The target is a DUF5655 domain-containing protein from Candidatus Saccharibacteria.

Target sequence: MCLKETIEQAIFESCPEVEKETNIPLKNRWNISLKIKDSFRAEIGILSGYSAFVQVEELETDNKNSSLVIFKKVPLEDEYTFEIINTDGVSPELAKYTYEILGRTLSKFKRHK

Starting minibinder: SDEEILELVERQAKMLIRFIEKYLPKEEAERAKKEIEQIIQDIRDLVELHKMLKYEKLKKAVAKLIDKYVEEFYKVREKNVDKIRANQ

Predicted complex (target, then binder):
């Protein structure tokens, strides 16, 4: 299971009412876009190197808050580190999904060791 | 710009690797090369990510990460230059 599909599966397991979106123009043709409760959008992408990202954004709010998780493979180890970056005003629900996605994804990386 | 910084660092890394391979012991040279290549790849990925983001605060934060990794590259470069001088 590739890195992008692993992250996708983590989102389906961690978040309610997940729905995969199709036919969305993306900057990277391999990006995966998921809706969560029709209220959030998670976008998964893989960068040219080894890094992956998940951006979770609030839909249909005035603030349009977003959270970004970057997963980076540690050289010479089968482990990942991460960075989390948020816009101002991240809601408790956005934060909940972001951390659940992070934790589930890291757990899946460890299982494949 | 971030792209200009990446091009400069990539050129400097290529030159540094040539000197590392020429002047350092084989095992040490391979470890140093891998470390340098990883930092460059991380910078490349962050520059790519910066282009993809639409939220200005996220873009600014990624730009700061790029700066941090460029700084790390220069620290690694200085360390290897010192080792090369010691072997001459």
């Amino acid at each position: 299971m590739c890195l992008k599909e692993t992250i996708e599966q983590a989102i389906f397991e961690s978040c309610p009412e997940v729905e995969k979106e199709t036919n969305i123009p993306l900057k990277n043709r391999w990006n995966i876009s998921l809706k969560i409760k029709d209220s959030f959008r998670a976008e998964i992408g893989i960068l040219s190197g080894y890094s992956a990202f998940v951006q979770v954004e609030e839909l249909e709010t005035d603030n349009k808050n977003s959270s970004l998780v970057i997963f980076k493979k540690v050289p010479l180890e089968d482990e990942y580190t991460f960075e989390i970056i948020n816009t101002d005003g991240v809601s408790p629900e956005l934060a909940k999904y972001t951390y659940e996605i992070l934790g589930r994804t890291l757990s899946k990386f460890k299982r494949h060791k | 710009s971030d792209e200009e910084i990446l091009e400069l660092v990539e050129r400097q890394a290529k030159m540094l690797i040539r000197f590392i391979e020429k002047y350092l012991p084989k095992e040490e040279a391979e470890r140093a090369k891998k470390e340098i290549e990883q930092i460059i790849q991380d910078i490349r990925d962050l520059v790519e990510l910066h282009k993809m983001l639409k939220y200005e605060k996220l873009k600014k934060a990624v730009a700061k990460l790029i700066d941090k990794y460029v700084e790390e590259f220069y620290k690694v470069r200085e360390k290897n230059v010192d080792k090369i001088r010691a072997n001459q």

Nothing here is measured; every structure and outcome is a computed prediction.

## Candidate 1: helices 2 and 3

Problem: Were the binder to carry Gln41→His + Val62→Ile, how would it fare?

Solution: Likely worse than the starting design, which remains the current lead. Neither docks reliably in the model, so contacts cannot explain why.

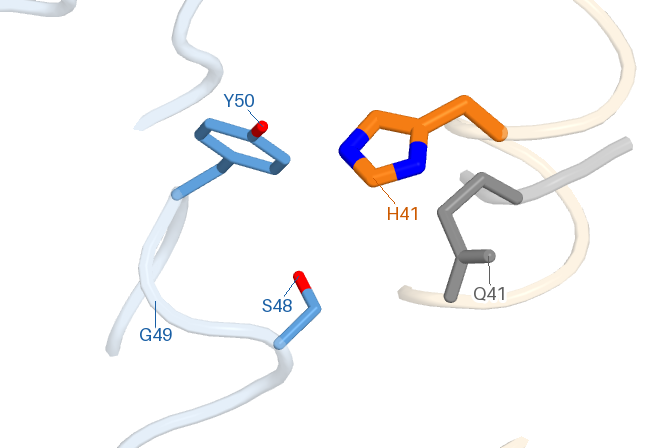
Gln41→His near target Ser48 and Tyr50, with the old side chain gray, the new orange and target residues blue. Here and below, any dashes link polar atoms that lie close in one sampled model; the discussion ignores those that don't recur across predictions.

## Candidate 2: helix 2

Problem: Does Leu49→Val improve binding?

Solution: No, predicted binding worsens. Valine is shorter and less suited to helices, but without a trustworthy complex, either explanation is conjecture.

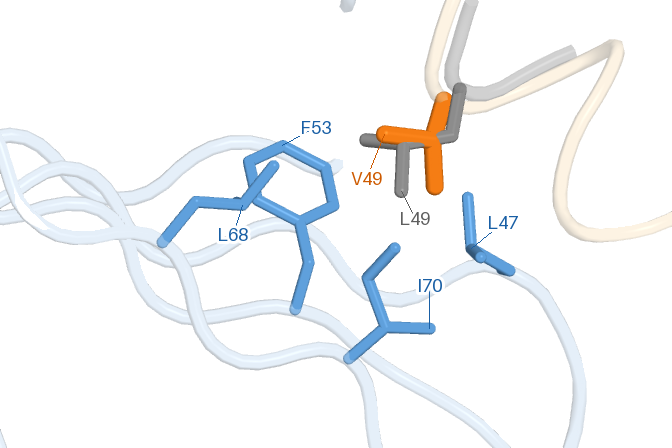
Leu49→Val near target Leu47, Phe53 and Ile70.

## Candidate 3: helix 3

Problem: How would binding shift with Lys57→Glu + Val62→Gln?

Solution: It would likely weaken. One mutation reverses a charge and the other adds polarity, but the binder's placement remains uncertain and their effects cannot be separated.

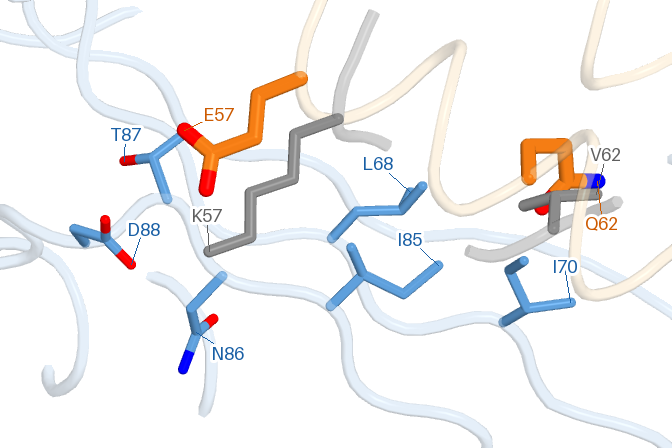
Lys57→Glu + Val62→Gln near target Leu68, Ile85 and Asp88.

## Candidate 4: helix 2

Problem: Can you tell whether Asp42→Phe damages the interface?

Solution: It likely benefits binding greatly. The binder now has a credible placement, with its new ring against target Ser51, Ile70 and Lys72. Phenylalanine presumably covers nonpolar surface where aspartate's charge would be costly to bury. This becomes the current lead.

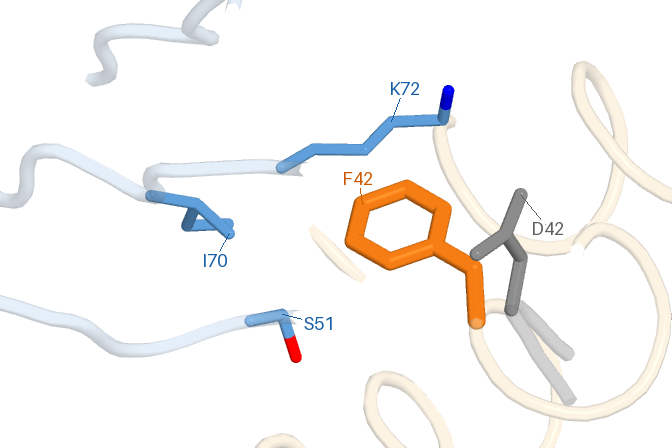
Asp42→Phe beside target Ser51, Ile70 and Lys72.

## Candidate 5: helices 1 and 2

Problem: Does Val9→Ala + Glu48→Phe hurt or help?

Solution: It is predicted to help, and both mutations carry forward. Binder Glu48 only grazes target Arg29, whereas phenylalanine rests on target Leu47. Binder position 9 makes no lasting target contact either way, so the hydrophobic pairing is the plausible cause, though it is not tested alone.

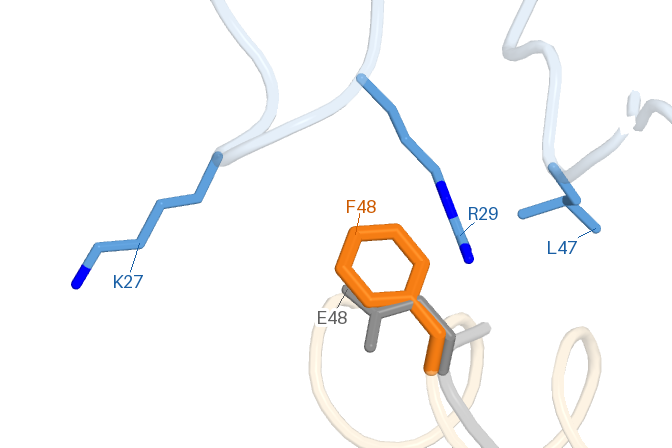
Glu48→Phe near target Arg29 and Leu47.

## Candidate 6: helix 3

Problem: How would Val62→Ile alone fare against the current lead?

Solution: Likely worse. Valine skims target Leu68 and Ile85. Isoleucine presses on Ile85, but binder Leu49 loses target Leu47, suggesting that extra bulk here disturbs packing elsewhere.

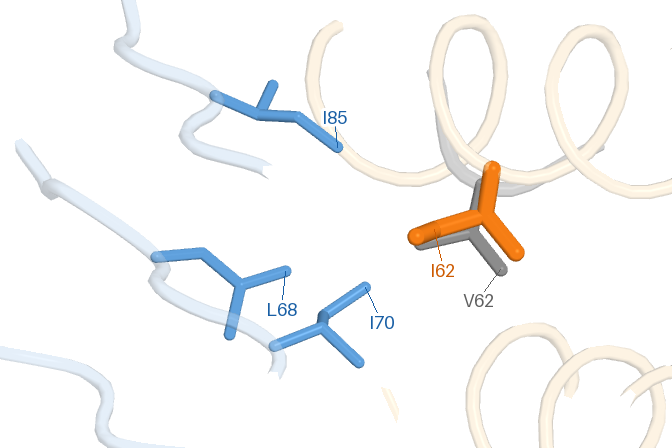
Val62→Ile near target Leu68 and Ile85.

## Candidate 7: helix 2

Problem: Does Leu49→Gln improve binding?

Solution: No, predicted binding is far worse. Leucine spans target Leu47, Phe53 and Ile70. Glutamine keeps only Phe53, which loses contact with binder Met52. A polar amide seems poorly suited to this oily patch.

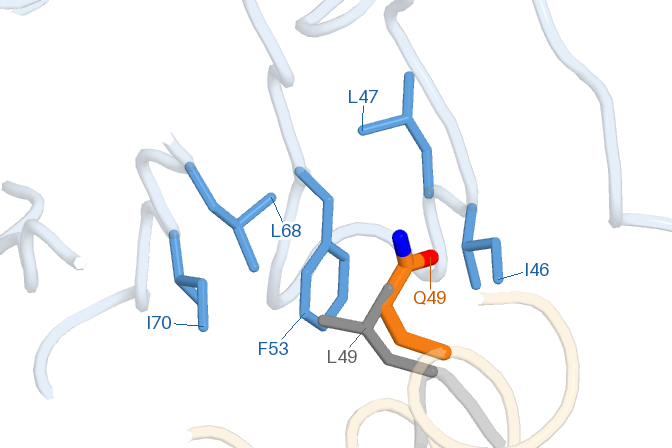
Leu49→Gln beside target Leu47, Phe53 and Ile70.

## Candidate 8: the loop

Problem: How would binding shift with Tyr55→Phe?

Solution: It would probably weaken. Without its hydroxyl, the ring keeps target Lys64 but trades target Asn63 for Ser66. These polar surroundings may prefer tyrosine's polar tip.

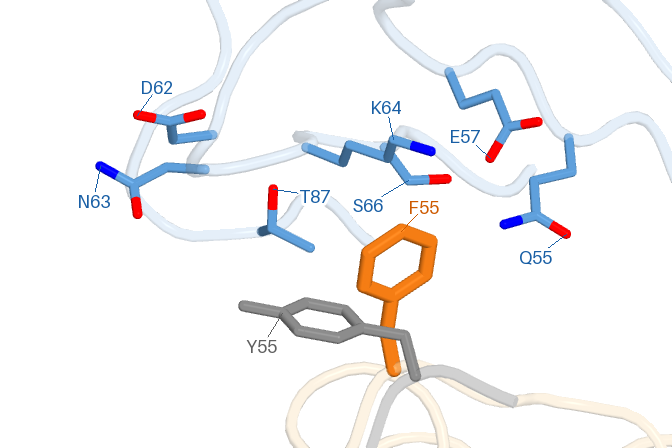
Tyr55→Phe near target Asn63, Lys64 and Ser66.

## Candidate 9: helices 2 and 3

Problem: Would you say Lys34→Val + Ala61→Val damages the interface?

Solution: Yes, binding likely suffers badly. Binder position 34 still touches target Leu76, and position 61 still touches target Ile85, so contacts do not explain it. Two β-branched residues may strain the helices.

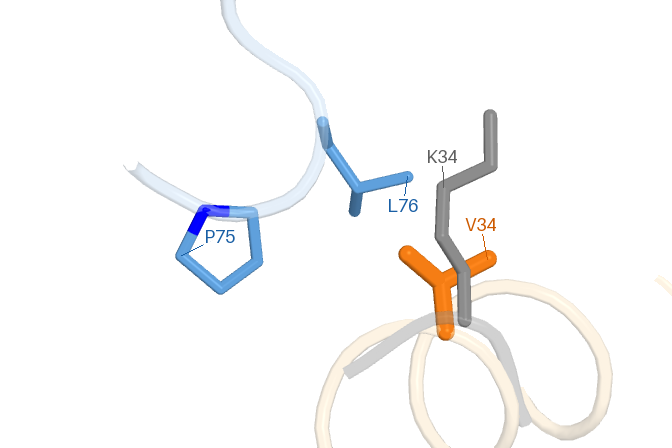
Lys34→Val beside target Pro75 and Leu76.

## Candidate 10: the loop and helix 3

Problem: Does Tyr55→Phe + Leu65→Thr help or hurt?

Solution: It hurts predicted binding severely. The ring again leaves target Asn63, binder position 65 shifts from target Glu83 to Ile85, and binder Gln38 and Gln41 lose target Tyr50. Tyr55→Phe alone costs less, so the smaller, polar threonine probably adds harm.

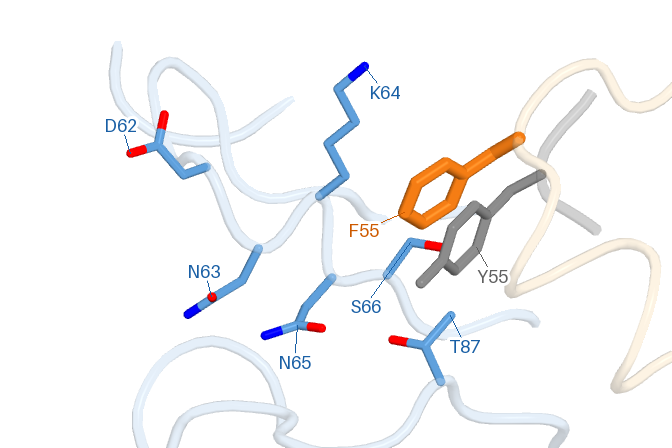
Tyr55→Phe near target Lys64, Asn65 and Thr87.

## Candidate 11: helix 2

Problem: Were the binder to carry Leu49→Ser, how would it compare with the current lead?

Solution: Likely far worse. Like glutamine, serine loses target Leu47 and Ile70, and a new salt bridge from binder Asp45 to target Arg29 does not compensate. Taken with valine's result, this suggests the position needs both reach and hydrophobicity.

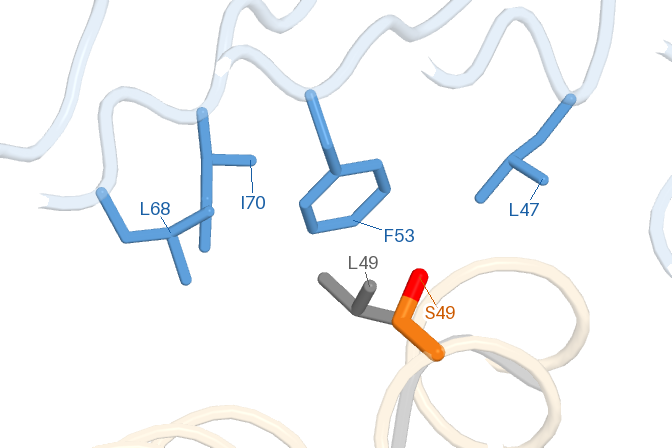
Leu49→Ser beside target Leu47, Phe53 and Ile70.

## Candidate 12: helix 3

Problem: Does Ala61→Gly improve binding?

Solution: Yes, by prediction, making this the current lead. Contact with target Ile85 fades, but binder Tyr55 gains a hydrogen bond to the backbone of target Lys64, and binder Leu58 reaches target Gln55. Binder Lys57 exchanges a salt bridge with target Asp88 for contact with target Asn86. Glycine usually destabilizes helices, but removing the methyl may let neighboring residues settle better.

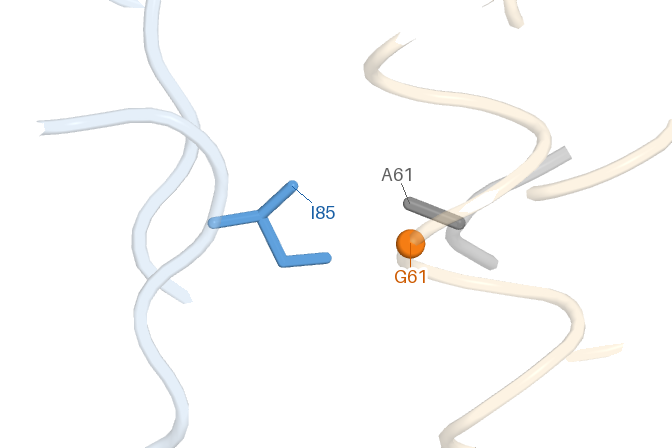
Ala61→Gly beside target Ile85.

## Candidate 13: helix 3

Problem: How would binding shift with Leu58→Asp?

Solution: It would likely weaken sharply. Leucine nestles among target Gln55, Ser66, Ser67 and Leu68; with aspartate, the model cannot place the binder reliably. Burying a charge here is probably too costly.

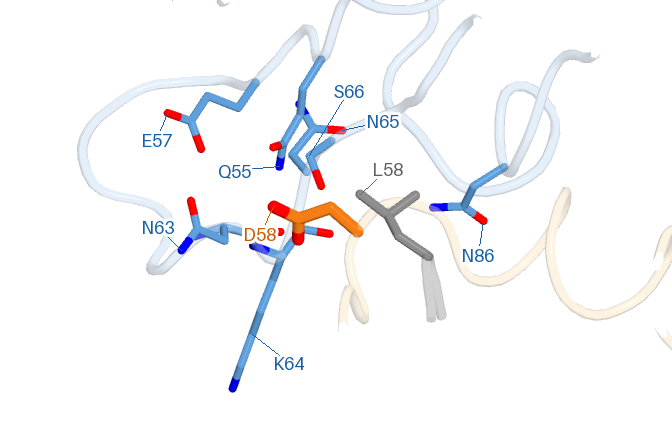
Leu58→Asp, overlaid on the current lead's pose, near target Gln55 and Ser66.

## Candidate 14: the loop and helix 3

Problem: Can you tell whether Lys54→Arg + Tyr69→Arg damages the interface?

Solution: Yes, binding likely suffers. Binder position 54 has no stable target contact either way. Binder Tyr69 lies against target Lys72 and hydrogen-bonds to target Glu83. Arginine forms a salt bridge with Glu83 but brings positive charge near Lys72, which may outweigh that gain.

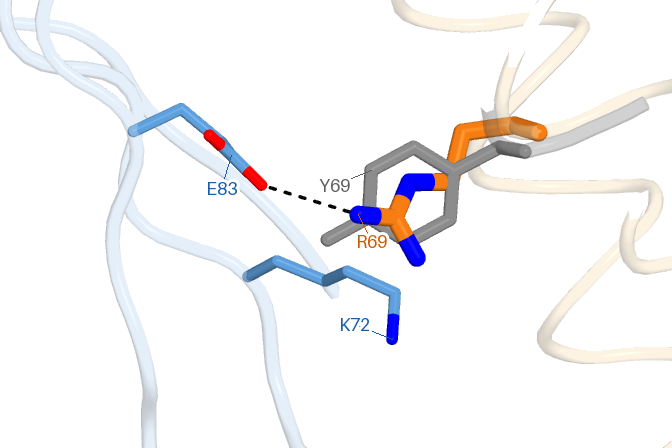
Tyr69→Arg beside target Lys72 and Glu83.

## Candidate 15: helix 3

Problem: Does Leu58→Ala hurt or help?

Solution: It is expected to hurt. Alanine only brushes target Gln55 and Ile85, apparently too short to fill leucine's place against the target's strands.

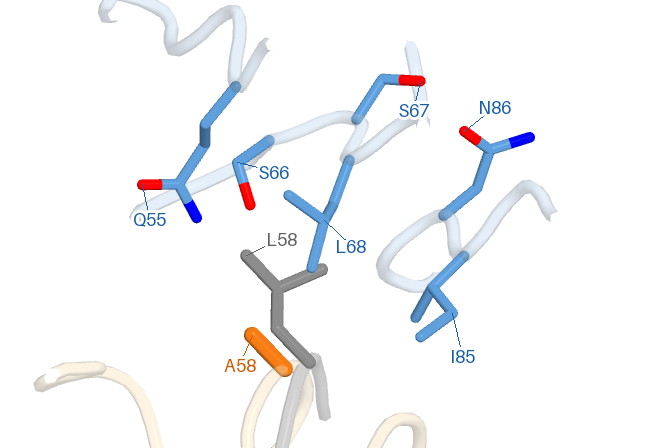
Leu58→Ala near target Gln55, Leu68 and Ile85.

## Candidate 16: helix 2

Problem: How would Phe42→Tyr fare against the current lead?

Solution: Likely on par, so phenylalanine stays. Tyrosine keeps target Lys72 but loses target Ser51 and Ile70. Retaining a ring may suffice, or new contacts, such as binder Phe48 on target Trp30, may compensate.

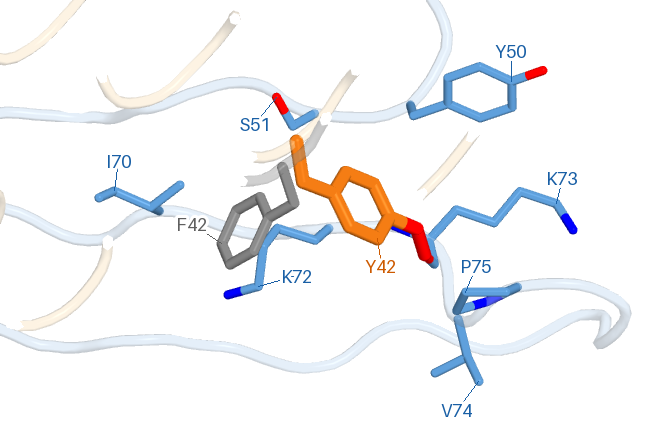
Phe42→Tyr near target Ser51, Ile70 and Lys72.

## Candidate 17: helix 2

Problem: Does Phe42→Asn improve binding?

Solution: No, modelled binding is much worse. Asparagine keeps only target Lys72, just as tyrosine does, so its partner alone cannot explain the gap. The broad aromatic surface is probably what matters.

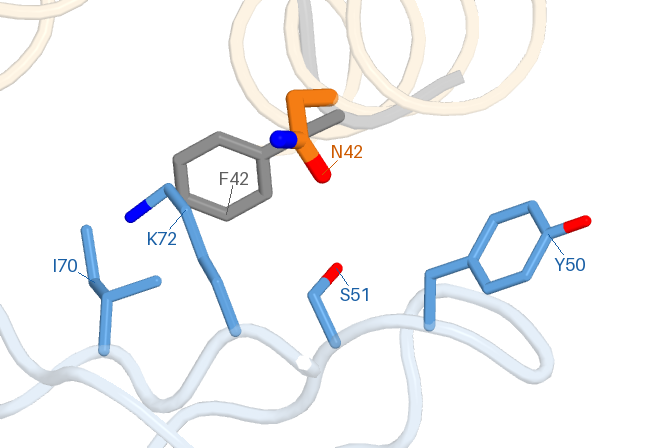
Phe42→Asn near target Ser51, Ile70 and Lys72.

## Candidate 18: helix 3

Problem: How would binding shift with Leu58→Tyr?

Solution: It would likely weaken. Tyrosine reaches target Ile85 and Thr87 and hydrogen-bonds to target Ser66 and the Ser67 backbone. Yet binder Tyr55 loses its hold on target Lys64, so the larger ring may win its contacts at a neighbor's expense.

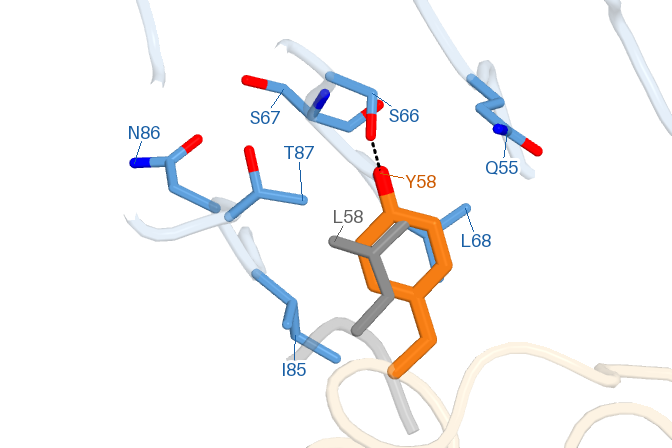
Leu58→Tyr among target Ser66, Ser67, Ile85 and Thr87.

## Candidate 19: helix 3

Problem: Would you say Leu65→Glu + Tyr69→His damages the interface?

Solution: Yes, binding likely suffers. Glutamate loses target Ile85 and sets a negative charge beside target Glu83, while histidine hydrogen-bonds to target Lys72 instead of Glu83. Repulsion is plausible, but neither mutation is tested alone.

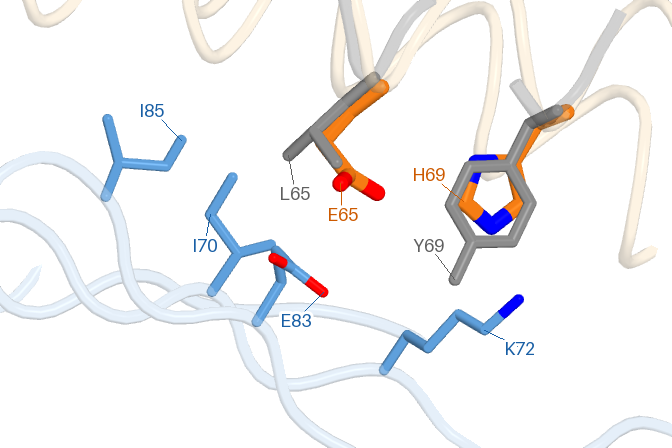
Leu65→Glu + Tyr69→His near target Lys72, Glu83 and Ile85.

## What the predictions favor

The best design is candidate 12, carrying Val9→Ala + Asp42→Phe + Glu48→Phe + Ala61→Gly. It is predicted to bind far better than the start, with a confidently modelled interface.

Final sequence: SDEEILELAERQAKMLIRFIEKYLPKEEAERAKKEIEQIIQFIRDLVFLHKMLKYEKLKKGVAKLIDKYVEEFYKVREKNVDKIRANQ

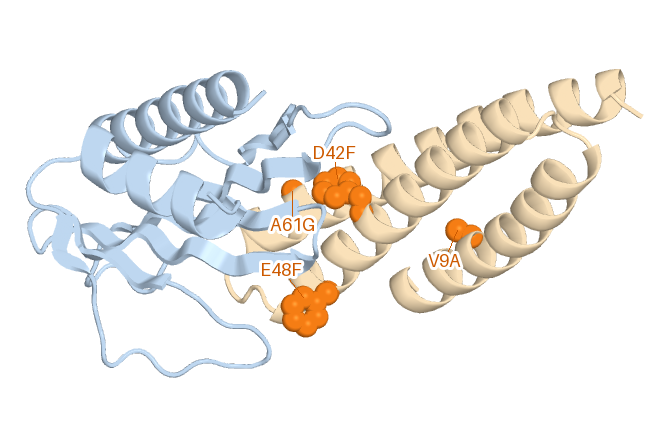
The final complex, with the target pale blue, the binder pale orange and mutated side chains as orange spheres.

On binder helix 2, the predictions favor an aromatic ring at position 42, by target Ile70 and Lys72, and leucine at 49, across target Leu47, Phe53 and Ile70. Binder Phe48 and Met52 extend this hydrophobic cover, while binder Asp45 hydrogen-bonds to target Ser48 and Ser51.

In the binder's loop and helix 3, they favor tyrosine at 55 for the backbone of target Lys64, a medium-sized hydrophobic leucine at 58, and little bulk nearby: glycine at 61 and valine over isoleucine at 62. Binder Leu65 and Tyr69 appear to suit the surface around target Glu83, though that evidence comes from paired mutations.

They disfavor small or polar replacements at binder positions 49 and 58, loss of the ring at 42, and probably like charges beside target Lys72 or Glu83. Added contacts are no assurance of better predicted binding when they displace existing ones.